The surface covered by the nanobody in these designs was a face of beta strands and adjoining loops on an SHSP (small heat shock protein) domain-containing protein from Acidobacteriota. Serines, glycines and valines lay across it, interspersed with charged side chains.

Target sequence: MAFARWDPIRDLLAIQQRLAQFAPGPTGWVPPVDLHETAEQYILIAEVPGLQRDDLEIRLHDGHLVLSGVRREPPVACEQYHRIERGHGSFSRTFHLPLPVDADRIVADLRDGVLTISCPKSDSVSRRIQVK

Starting nanobody sequence: QVQLVESGGGLVQPGGSLRLSCVDSRSEEDIAVANWYRQAPGKERELVAALFETGKELYADSVKGRFTISRDNAKNTVYLQMRDLKPEDTAVYYCNLIAPGDDDGEPWGQGTQVTVSS

Modelled complex:
């Protein structure tokens, strides 16, 4: 049996590569998102500060909720940046909804930089079988 | 590996027009957002236009009314039609395509140079 050999230089390089993937740049920002489930619905809550409704698009694809959008750079000309921590650019996040939802009753509310999407389940009530 | 190829740049006089093209070799994947960015010398890269899957269009204020983003699905090509070009539009232009659920940054291509001489 061969053990995987620990290599501190390789591990450091792997960590640096992972950190570089999260470094802020012209693209690469995604909103933080929580997805909640109740008996009646799925509720998605996304922090999207500075975005307007026209900057966002919500779609339902094959049981997945897709949140897409664009975070624009500030239109500021400057001679020098001292610190850049905010990400910008286009993003798309996909969230699996295990139970079917009623697409016609999905609602989205954008308030104070927080987007809330309510997705009522199609089977949110007890089933009954009718004999016809 | 997927490679985006931008083309259509060139030298143009103020008030002129150009049409940039971006061809995506991955053509069979859905596109959630198609984008054009530009970077002028000594400036940061900025978003110029975005096109959502539904056809909704977004533009930077500096180009609104002059530029039009579009997509031809049959040719798997995204366009940026630029009209009434100004010296301030001089930059390297890059396209960027985001698939649904794709939230990582993609490497930038070579871009296409647009030069508007005053």
């Amino acid at each position: 049996m061969a053990f995987a050999r620990w290599d501190p230089i390789r591990d450091l390089l792997a960590i640096q590569q992972r950190l570089a993937q999260f470094a802020p740049g012209p693209t690469g920002w995604v909103p933080p998102v929580d997805l909640h489930e109740t008996a009646e619905q799925y509720i998605l809550i996304a922090e999207v500060p500075g975005l307007q409704r026209d900057d966002l698009e919500i779609r339902l694809h094959d049981g997945h909720l897709v949140l897409s959008g664009v975070r624009r750079e500030p239109p500021v000309a400057c001679e020098q940046y001292h610190r850049i921590e905010r990400g910008h650019g286009s993003f798309s996040r996909t969230f699996h909804l295990p139970l079917p939802v009623d697409a016609d009753r999905i609602v989205a509310d954008l308030r104070d930089g927080v987007l809330t999407i309510s997705c009522p389940k199609s089977d949110s009530v007890s089933r009954r079988i009718q004999v016809k | 590996q997927v490679q985006l190829v931008e083309s259509g740049g060139g030298l143009v006089q103020p008030g002129g027009s150009l049409r940039l093209s971006c061809v995506d070799s991955r053509s069979e994947e859905d596109i959630a957002v198609a984008n054009w960015y530009r970077q002028a010398p000594g400036k940061e890269r900025e978003l110029v236009a975005a096109l959502f899957e539904t056809g909704k269009e977004l533009y930077a204020d500096s180009v609104k009314g002059r530029f039009t983003i579009s997509r031809d699905n049959a040719k798997n090509t995204v366009y940026l039609q630029m009209r009434d070009l100004k010296p301030e539009d001089t930059a390297v232009y890059y396209c960027n395509l985001i698939a649904p659920g794709d939230d990582d940054g993609e490497p930038w291509g070579q871009g296409t140079q647009v030069t508007v001489s005053s």

All structures and effects on binding described here came from a predictive model, and none was measured in a laboratory. Each design was made from the best one so far, called the parent. Numbering is sequential along each chain and follows no antibody scheme, and residues belong to the binder unless marked as the target's.

The first design combined K56->R in CDR2 with P100->L in CDR3. K56 had hydrogen-bonded to the backbone of target D54 and L56, while P100 only grazed target V66, S92 and T94. The pair was computed to be favorable and became the parent. R56 kept the backbone bonds and added a salt bridge to target E57, and L100 settled against target H61 and V66. Either the charge pairing or the fuller nonpolar contact could have supplied the gain.

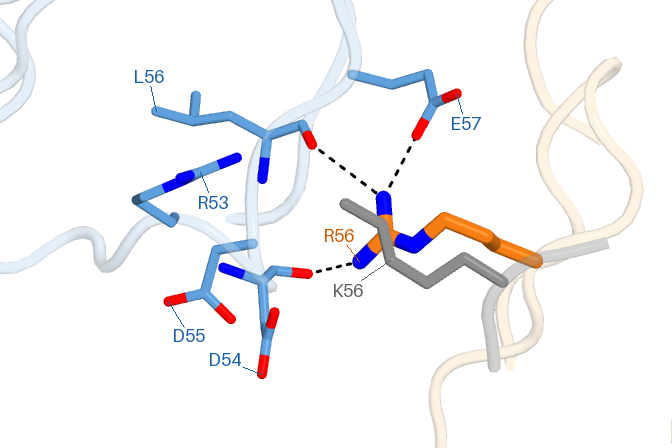
K56->R is shown beside target D54, L56 and E57, with the old side chain gray, the new one orange and the target's residues blue. These views use one predicted model apiece and draw its polar contacts as dashes; a bond that most other predictions lack is treated as absent in the text.

L58->H changed a CDR2 leucine that rested on target V70 and R72. Computed binding stayed about level, and the parent was retained. Histidine lay against the same residues, which suggested that this contact did not require a strictly nonpolar side chain.

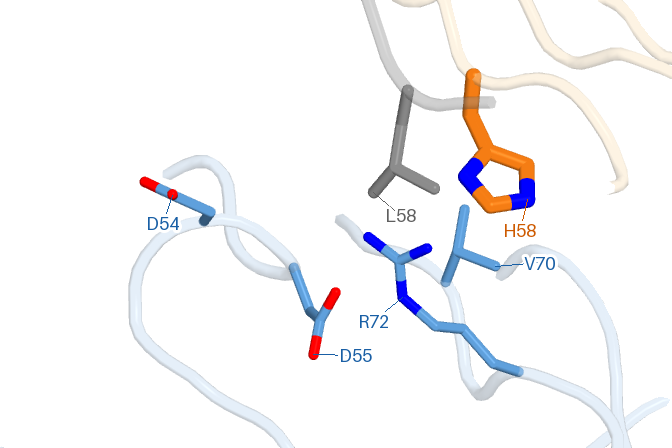
L58->H is shown near target V70 and R72.

In CDR3, L100->A came with D103->Y. L100 had leaned on target H61 and V66, and D103 had formed a salt bridge with target R93 and a hydrogen bond to the backbone of target T94. This design was a poorer predicted binder. Those interactions disappeared, and both new side chains only brushed the surface. Alanine was probably too short and tyrosine lacked the complementary charge, though their costs could not be separated.

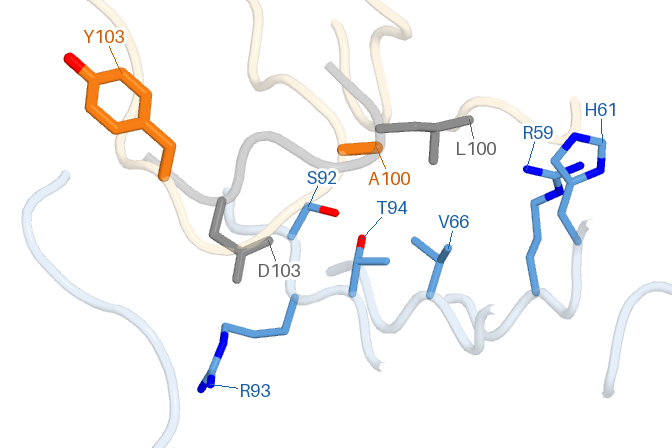
L100->A and D103->Y appear with target H61, V66, R93 and T94.

A50->W and E53->W placed two tryptophans in CDR2. A50 had scarcely reached target V70, whereas E53 had made a salt bridge with target R59. The calculation strongly disfavored the design and gave no reliable arrangement of the complex. Crowding by the large rings and loss of the charge pair were both plausible causes.

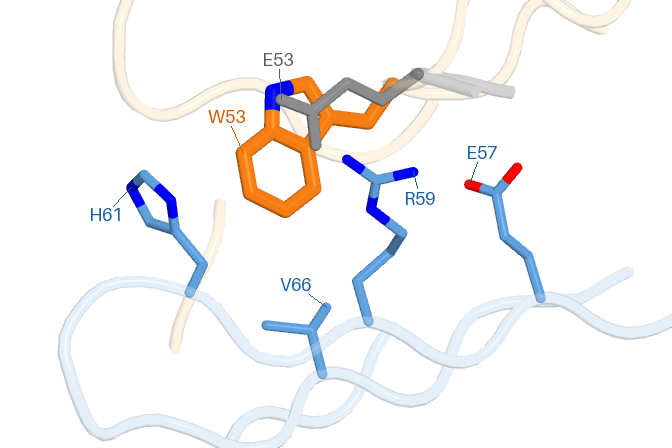
E53->W is shown near target E57, R59 and H61.

Another CDR2 design joined F52->N to E53->Y. The F52 ring had lain across target E57, S68 and G69, next to the pairing of E53 with target R59. Computed binding went down sharply, and the nanobody could not be placed with confidence. A small amide would cover less of the strand surface than a ring, and tyrosine could not replace the negative charge, so either substitution might have been responsible.

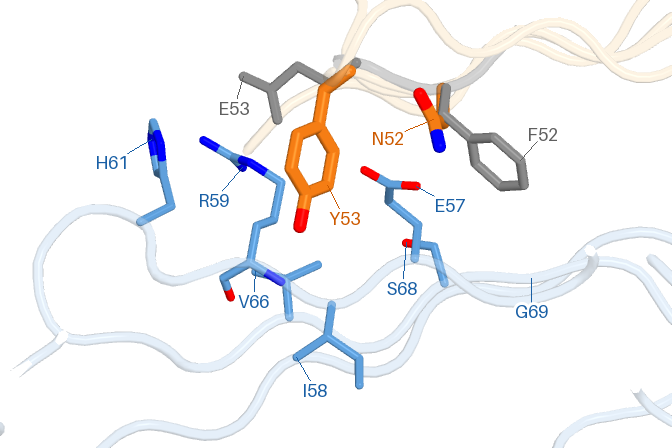
F52->N and E53->Y are laid onto the parent's pose near target E57, R59, S68 and G69.

F52->P altered that same ring over target E57, S68 and G69, this time alone. The result was a far poorer predicted binder with no dependable pose. Glycine and serine leave room for an aromatic ring to lie close to a strand, and proline probably forfeited that fit, although it may also have distorted the CDR2 backbone.

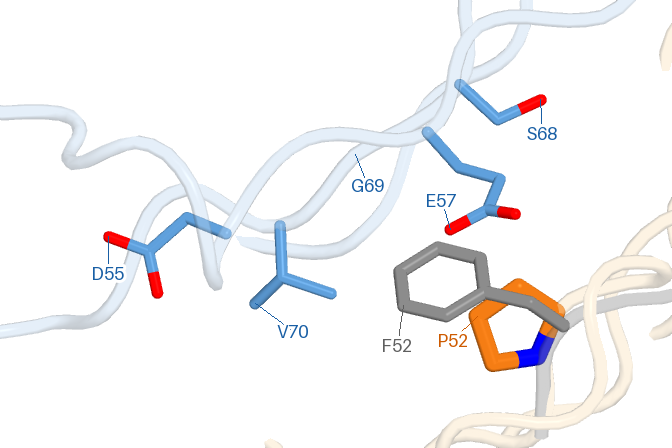
F52->P is laid onto the parent's pose beside target E57, S68 and G69.

T54->I was paired with L100->W. In CDR2, T54 had hydrogen-bonded to target E57 and touched target R59, while L100 had contacted target H61 and V66. The combination was computed to be unfavorable. I54 still touched target E57 but could not hydrogen-bond to it, and the R56 salt bridge was lost too. W100 extended its reach to target R59, so wider contact did not guarantee a better design. The extra bulk at either position may have shifted the fit.

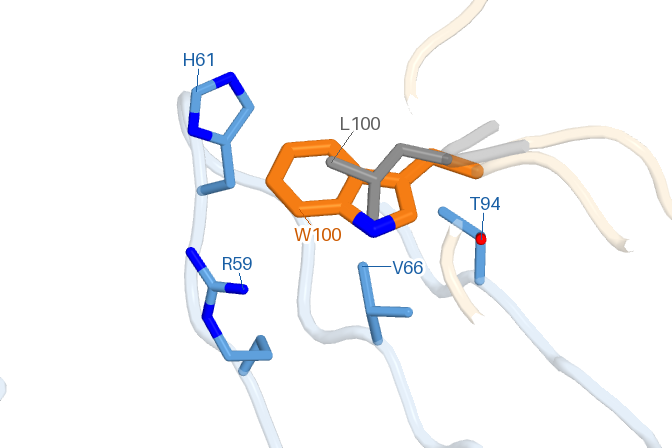
L100->W is shown with target R59, H61 and V66.

R56->Y and L100->G replaced the arginine bonded to target D54, L56 and E57 and the leucine lying on target H61 and V66. Computed binding fell steeply, leaving no trustworthy pose to inspect. Tyrosine would lack arginine's charge and array of hydrogen-bond donors, and glycine would offer no side chain, so two separate parts of the interface may have weakened together.

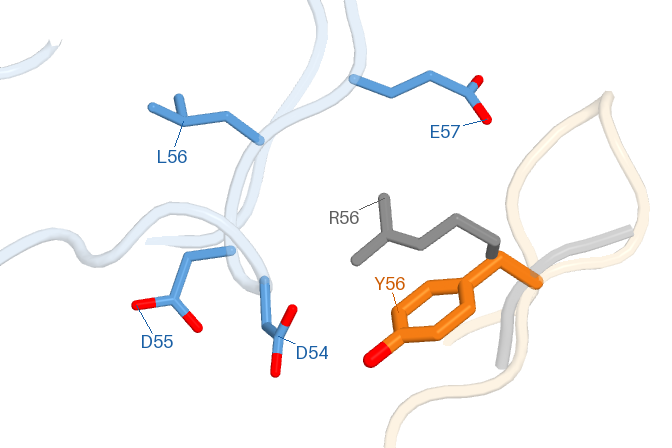
R56->Y appears beside target D54, L56 and E57.

A50->R lengthened a side chain that had made only glancing contact with target V70. It was heavily disfavored by the calculation, and the binding arrangement was uncertain. The alanine probably sat in a confined space, where a long, charged residue would be hard to accommodate or keep hydrated.

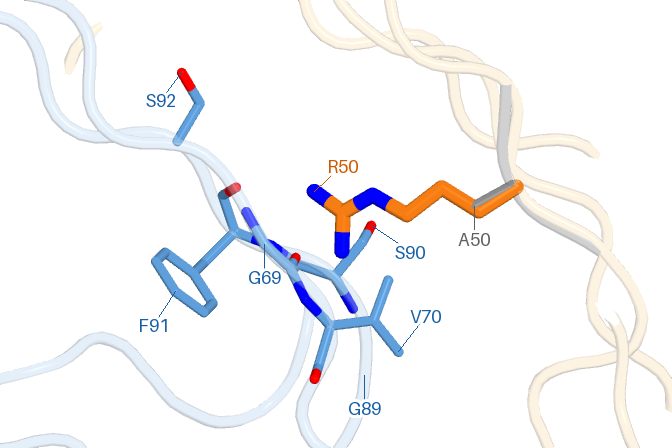
A50->R is laid onto the parent's pose near target G69, V70 and S90.

F52->L was tried with E106->D. F52 had covered target E57, S68 and G69, and E106 in CDR3 had hardly met target P26. The design was a much poorer predicted binder and had no convincing pose. Because E106 was so peripheral, the likelier explanation was that leucine, though hydrophobic, could not stand in for a flat ring.

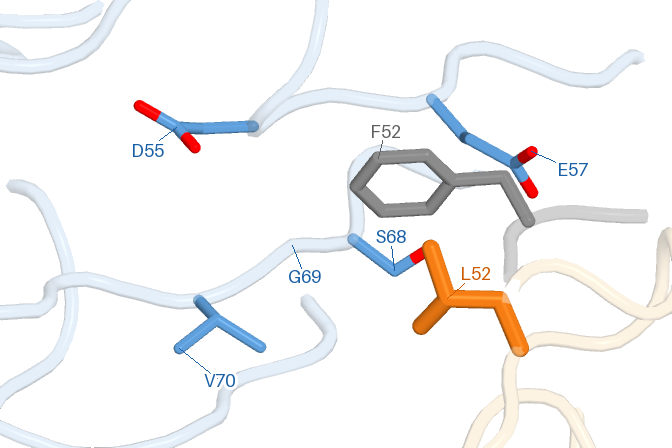
F52->L is shown with target E57, S68 and G69.

E53->R and R56->E reversed two CDR2 charges, which had been paired with target R59 and target E57, respectively. The swap was computed to be highly unfavorable, and no reliable complex emerged. Net charge was unchanged, but in the parent's pose each new residue would have faced a like charge, making local repulsion a likely cause.

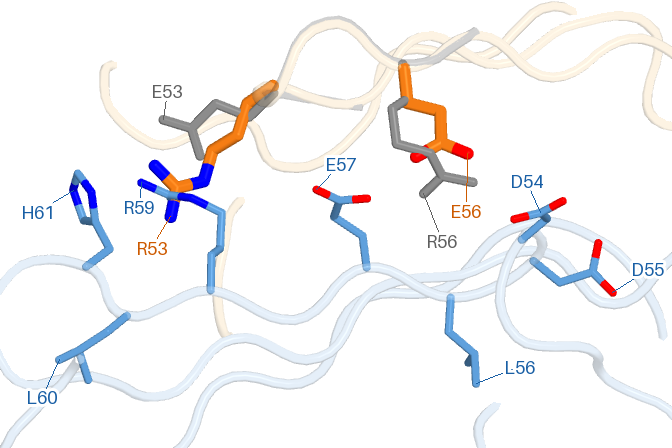
E53->R and R56->E are laid onto the parent's pose near target E57 and R59.

F52->V came with D104->E, changing the ring on target E57, S68 and G69 and a CDR3 aspartate at the fringe of target P26. Computed binding dropped a long way, and the pose was unresolved. The conservative acid exchange seemed the lesser suspect, since every replacement of F52, alone or accompanied, had brought a large predicted loss.

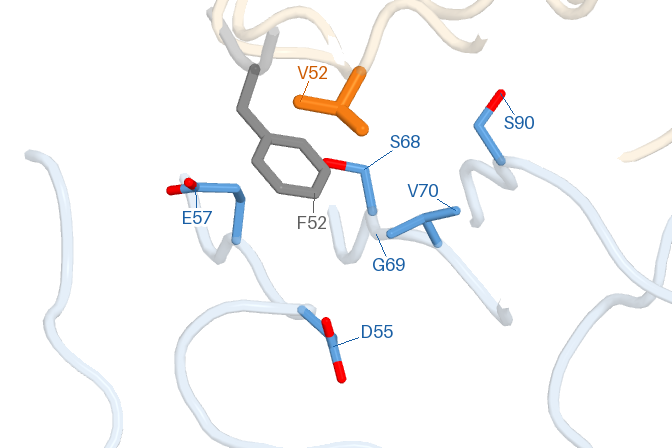
F52->V appears beside target E57, S68 and G69.

In CDR1, D30->I replaced an aspartate that hydrogen-bonded to target H61. The calculation favored this design, which became the parent. I30 itself only skimmed target H61, but E53 now hydrogen-bonded to that histidine and, through its backbone, to target E57, despite approaching the latter's like charge. The benefit may therefore have been indirect, with removal of one acid allowing another to sit better.

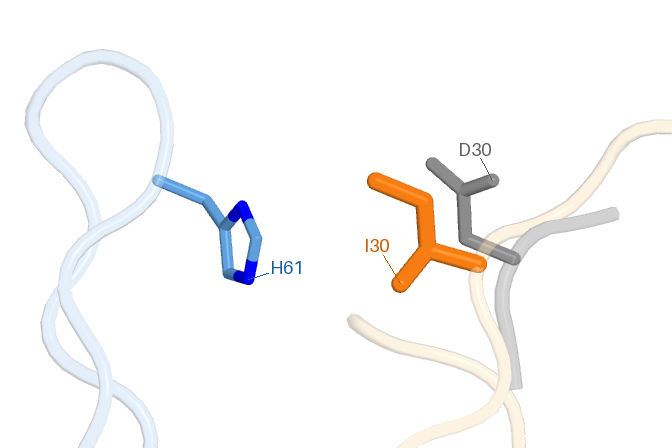
D30->I is shown next to target H61.

N35->V changed the CDR1 asparagine that hydrogen-bonded to target S90. This made a far poorer predicted binder. Valine still touched the serine but could not bond to it, and framework Y37 lost its own hydrogen bond there. The salt bridge from D103 to target R93 also vanished, suggesting that the asparagine helped position the nanobody along this whole strand.

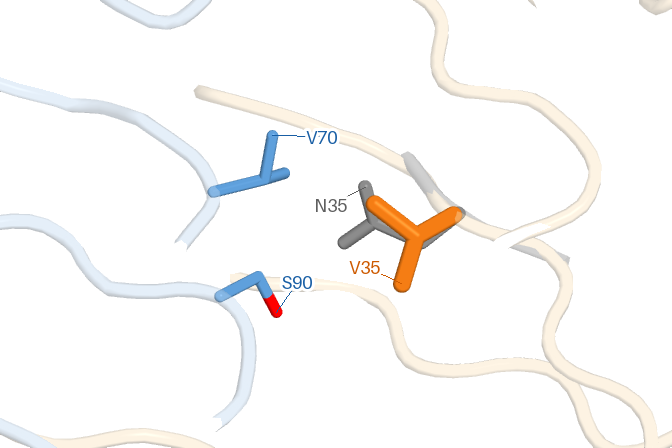
N35->V is shown near target V70 and S90, with the parent laid onto the new pose.

T54->V exchanged a hydroxyl for a methyl group on a residue that touched target E57 and R59 and hydrogen-bonded to the former. The calculation was essentially indifferent, so the parent stayed. Valine kept both contacts, while the hydrogen bonds and the R56 salt bridge to target E57 were lost. Shape apparently mattered more than those polar links, which also made their loss a weak explanation for the earlier design containing T54->I.

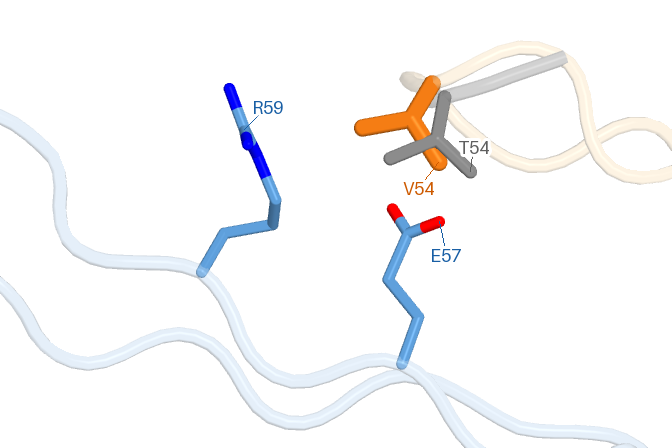
T54->V appears with target E57 and R59.

A50->F and L58->I both lay near target V70, which A50 had just reached and L58 had rested against. Computed binding went down. F50 contacted target G69, V70 and S90, but I58 made only faint contacts, and framework L47 lost its hold on target V70. The ring may have displaced its neighbors, consistent with the other enlargements of A50, although isoleucine's different branching could have contributed.

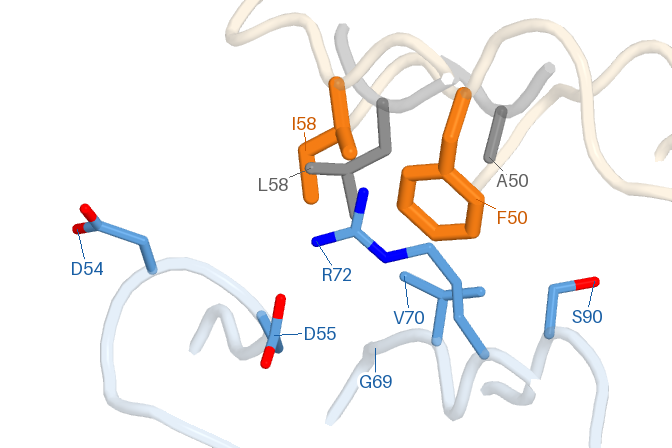
A50->F and L58->I are shown with target G69, V70, R72 and S90.

A32->T and V33->M enlarged adjacent CDR1 residues. A32 had lightly touched target V66, S68 and S92, and V33 had done likewise at target S68, S90 and F91. The design was a better predicted binder and was carried forward. T32 met target V66 and hydrogen-bonded to target S92, while M33 lay against target S68. Threonine's methyl and hydroxyl suited that mixed patch, and flexible methionine may have filled spare room, but neither substitution was tested alone.

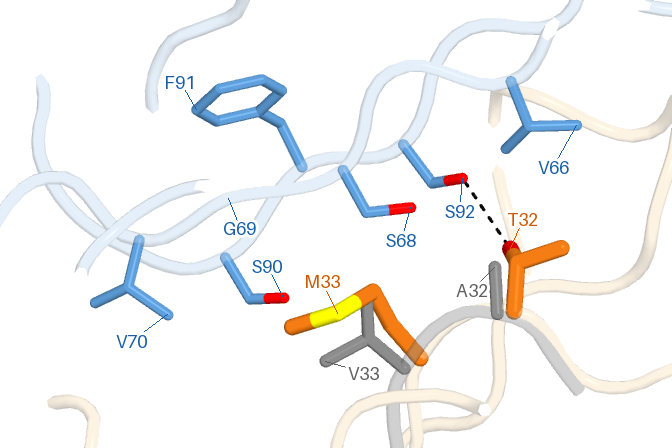
A32->T and V33->M appear beside target V66, S68 and S92.

L58->H was then made in this parent, where the leucine contacted target V70. Predicted binding was little changed, and the substitution was not kept. Histidine preserved that contact and added a hydrogen bond to target R72, while F52 lost contact with target L56. The new bond may simply have replaced one with water.

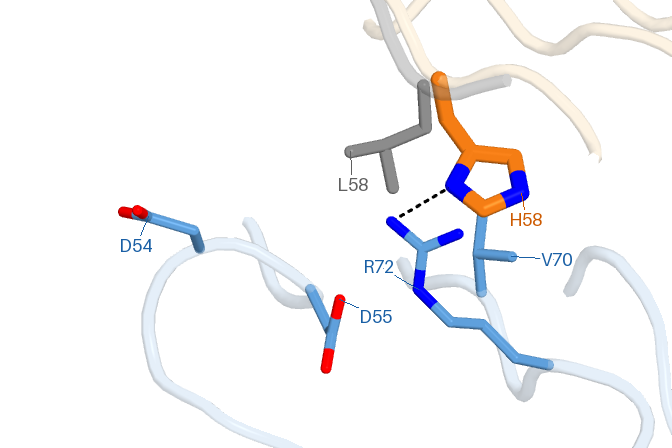
L58->H is shown beside target V70 and R72.

The best design overall carried D30->I, A32->T, V33->M, K56->R and P100->L. It was a far better predicted binder than the starting nanobody, and its interface was modelled with confidence.

Final nanobody sequence: QVQLVESGGGLVQPGGSLRLSCVDSRSEEIITMANWYRQAPGKERELVAALFETGRELYADSVKGRFTISRDNAKNTVYLQMRDLKPEDTAVYYCNLIALGDDDGEPWGQGTQVTVSS

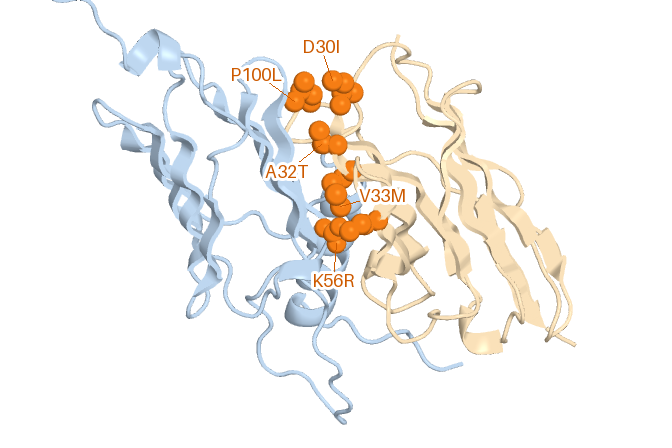
The whole final complex is shown with the target pale blue, the binder pale orange and the substituted side chains as orange spheres.

On this target, the predictions most clearly favored the aromatic F52 over target E57, S68 and G69, the hydrogen-bonding N35 at target S90, and a small residue at position 50. They also favored complementary charges, with E53 facing target R59, D103 facing target R93, and R56 reaching the backbone near target E57, although that evidence came from paired substitutions. Around target H61, V66, S68 and S92, they preferred isoleucine to aspartate at position 30, the combination of T32 and M33, and designs with a medium-sized hydrophobic residue, leucine, at position 100. Positions 54 and 58 were more forgiving, accepting valine and histidine respectively. The changes to avoid, by these predictions, were removing the ring at 52, enlarging 50, making 35 nonpolar and reversing the CDR2 charges.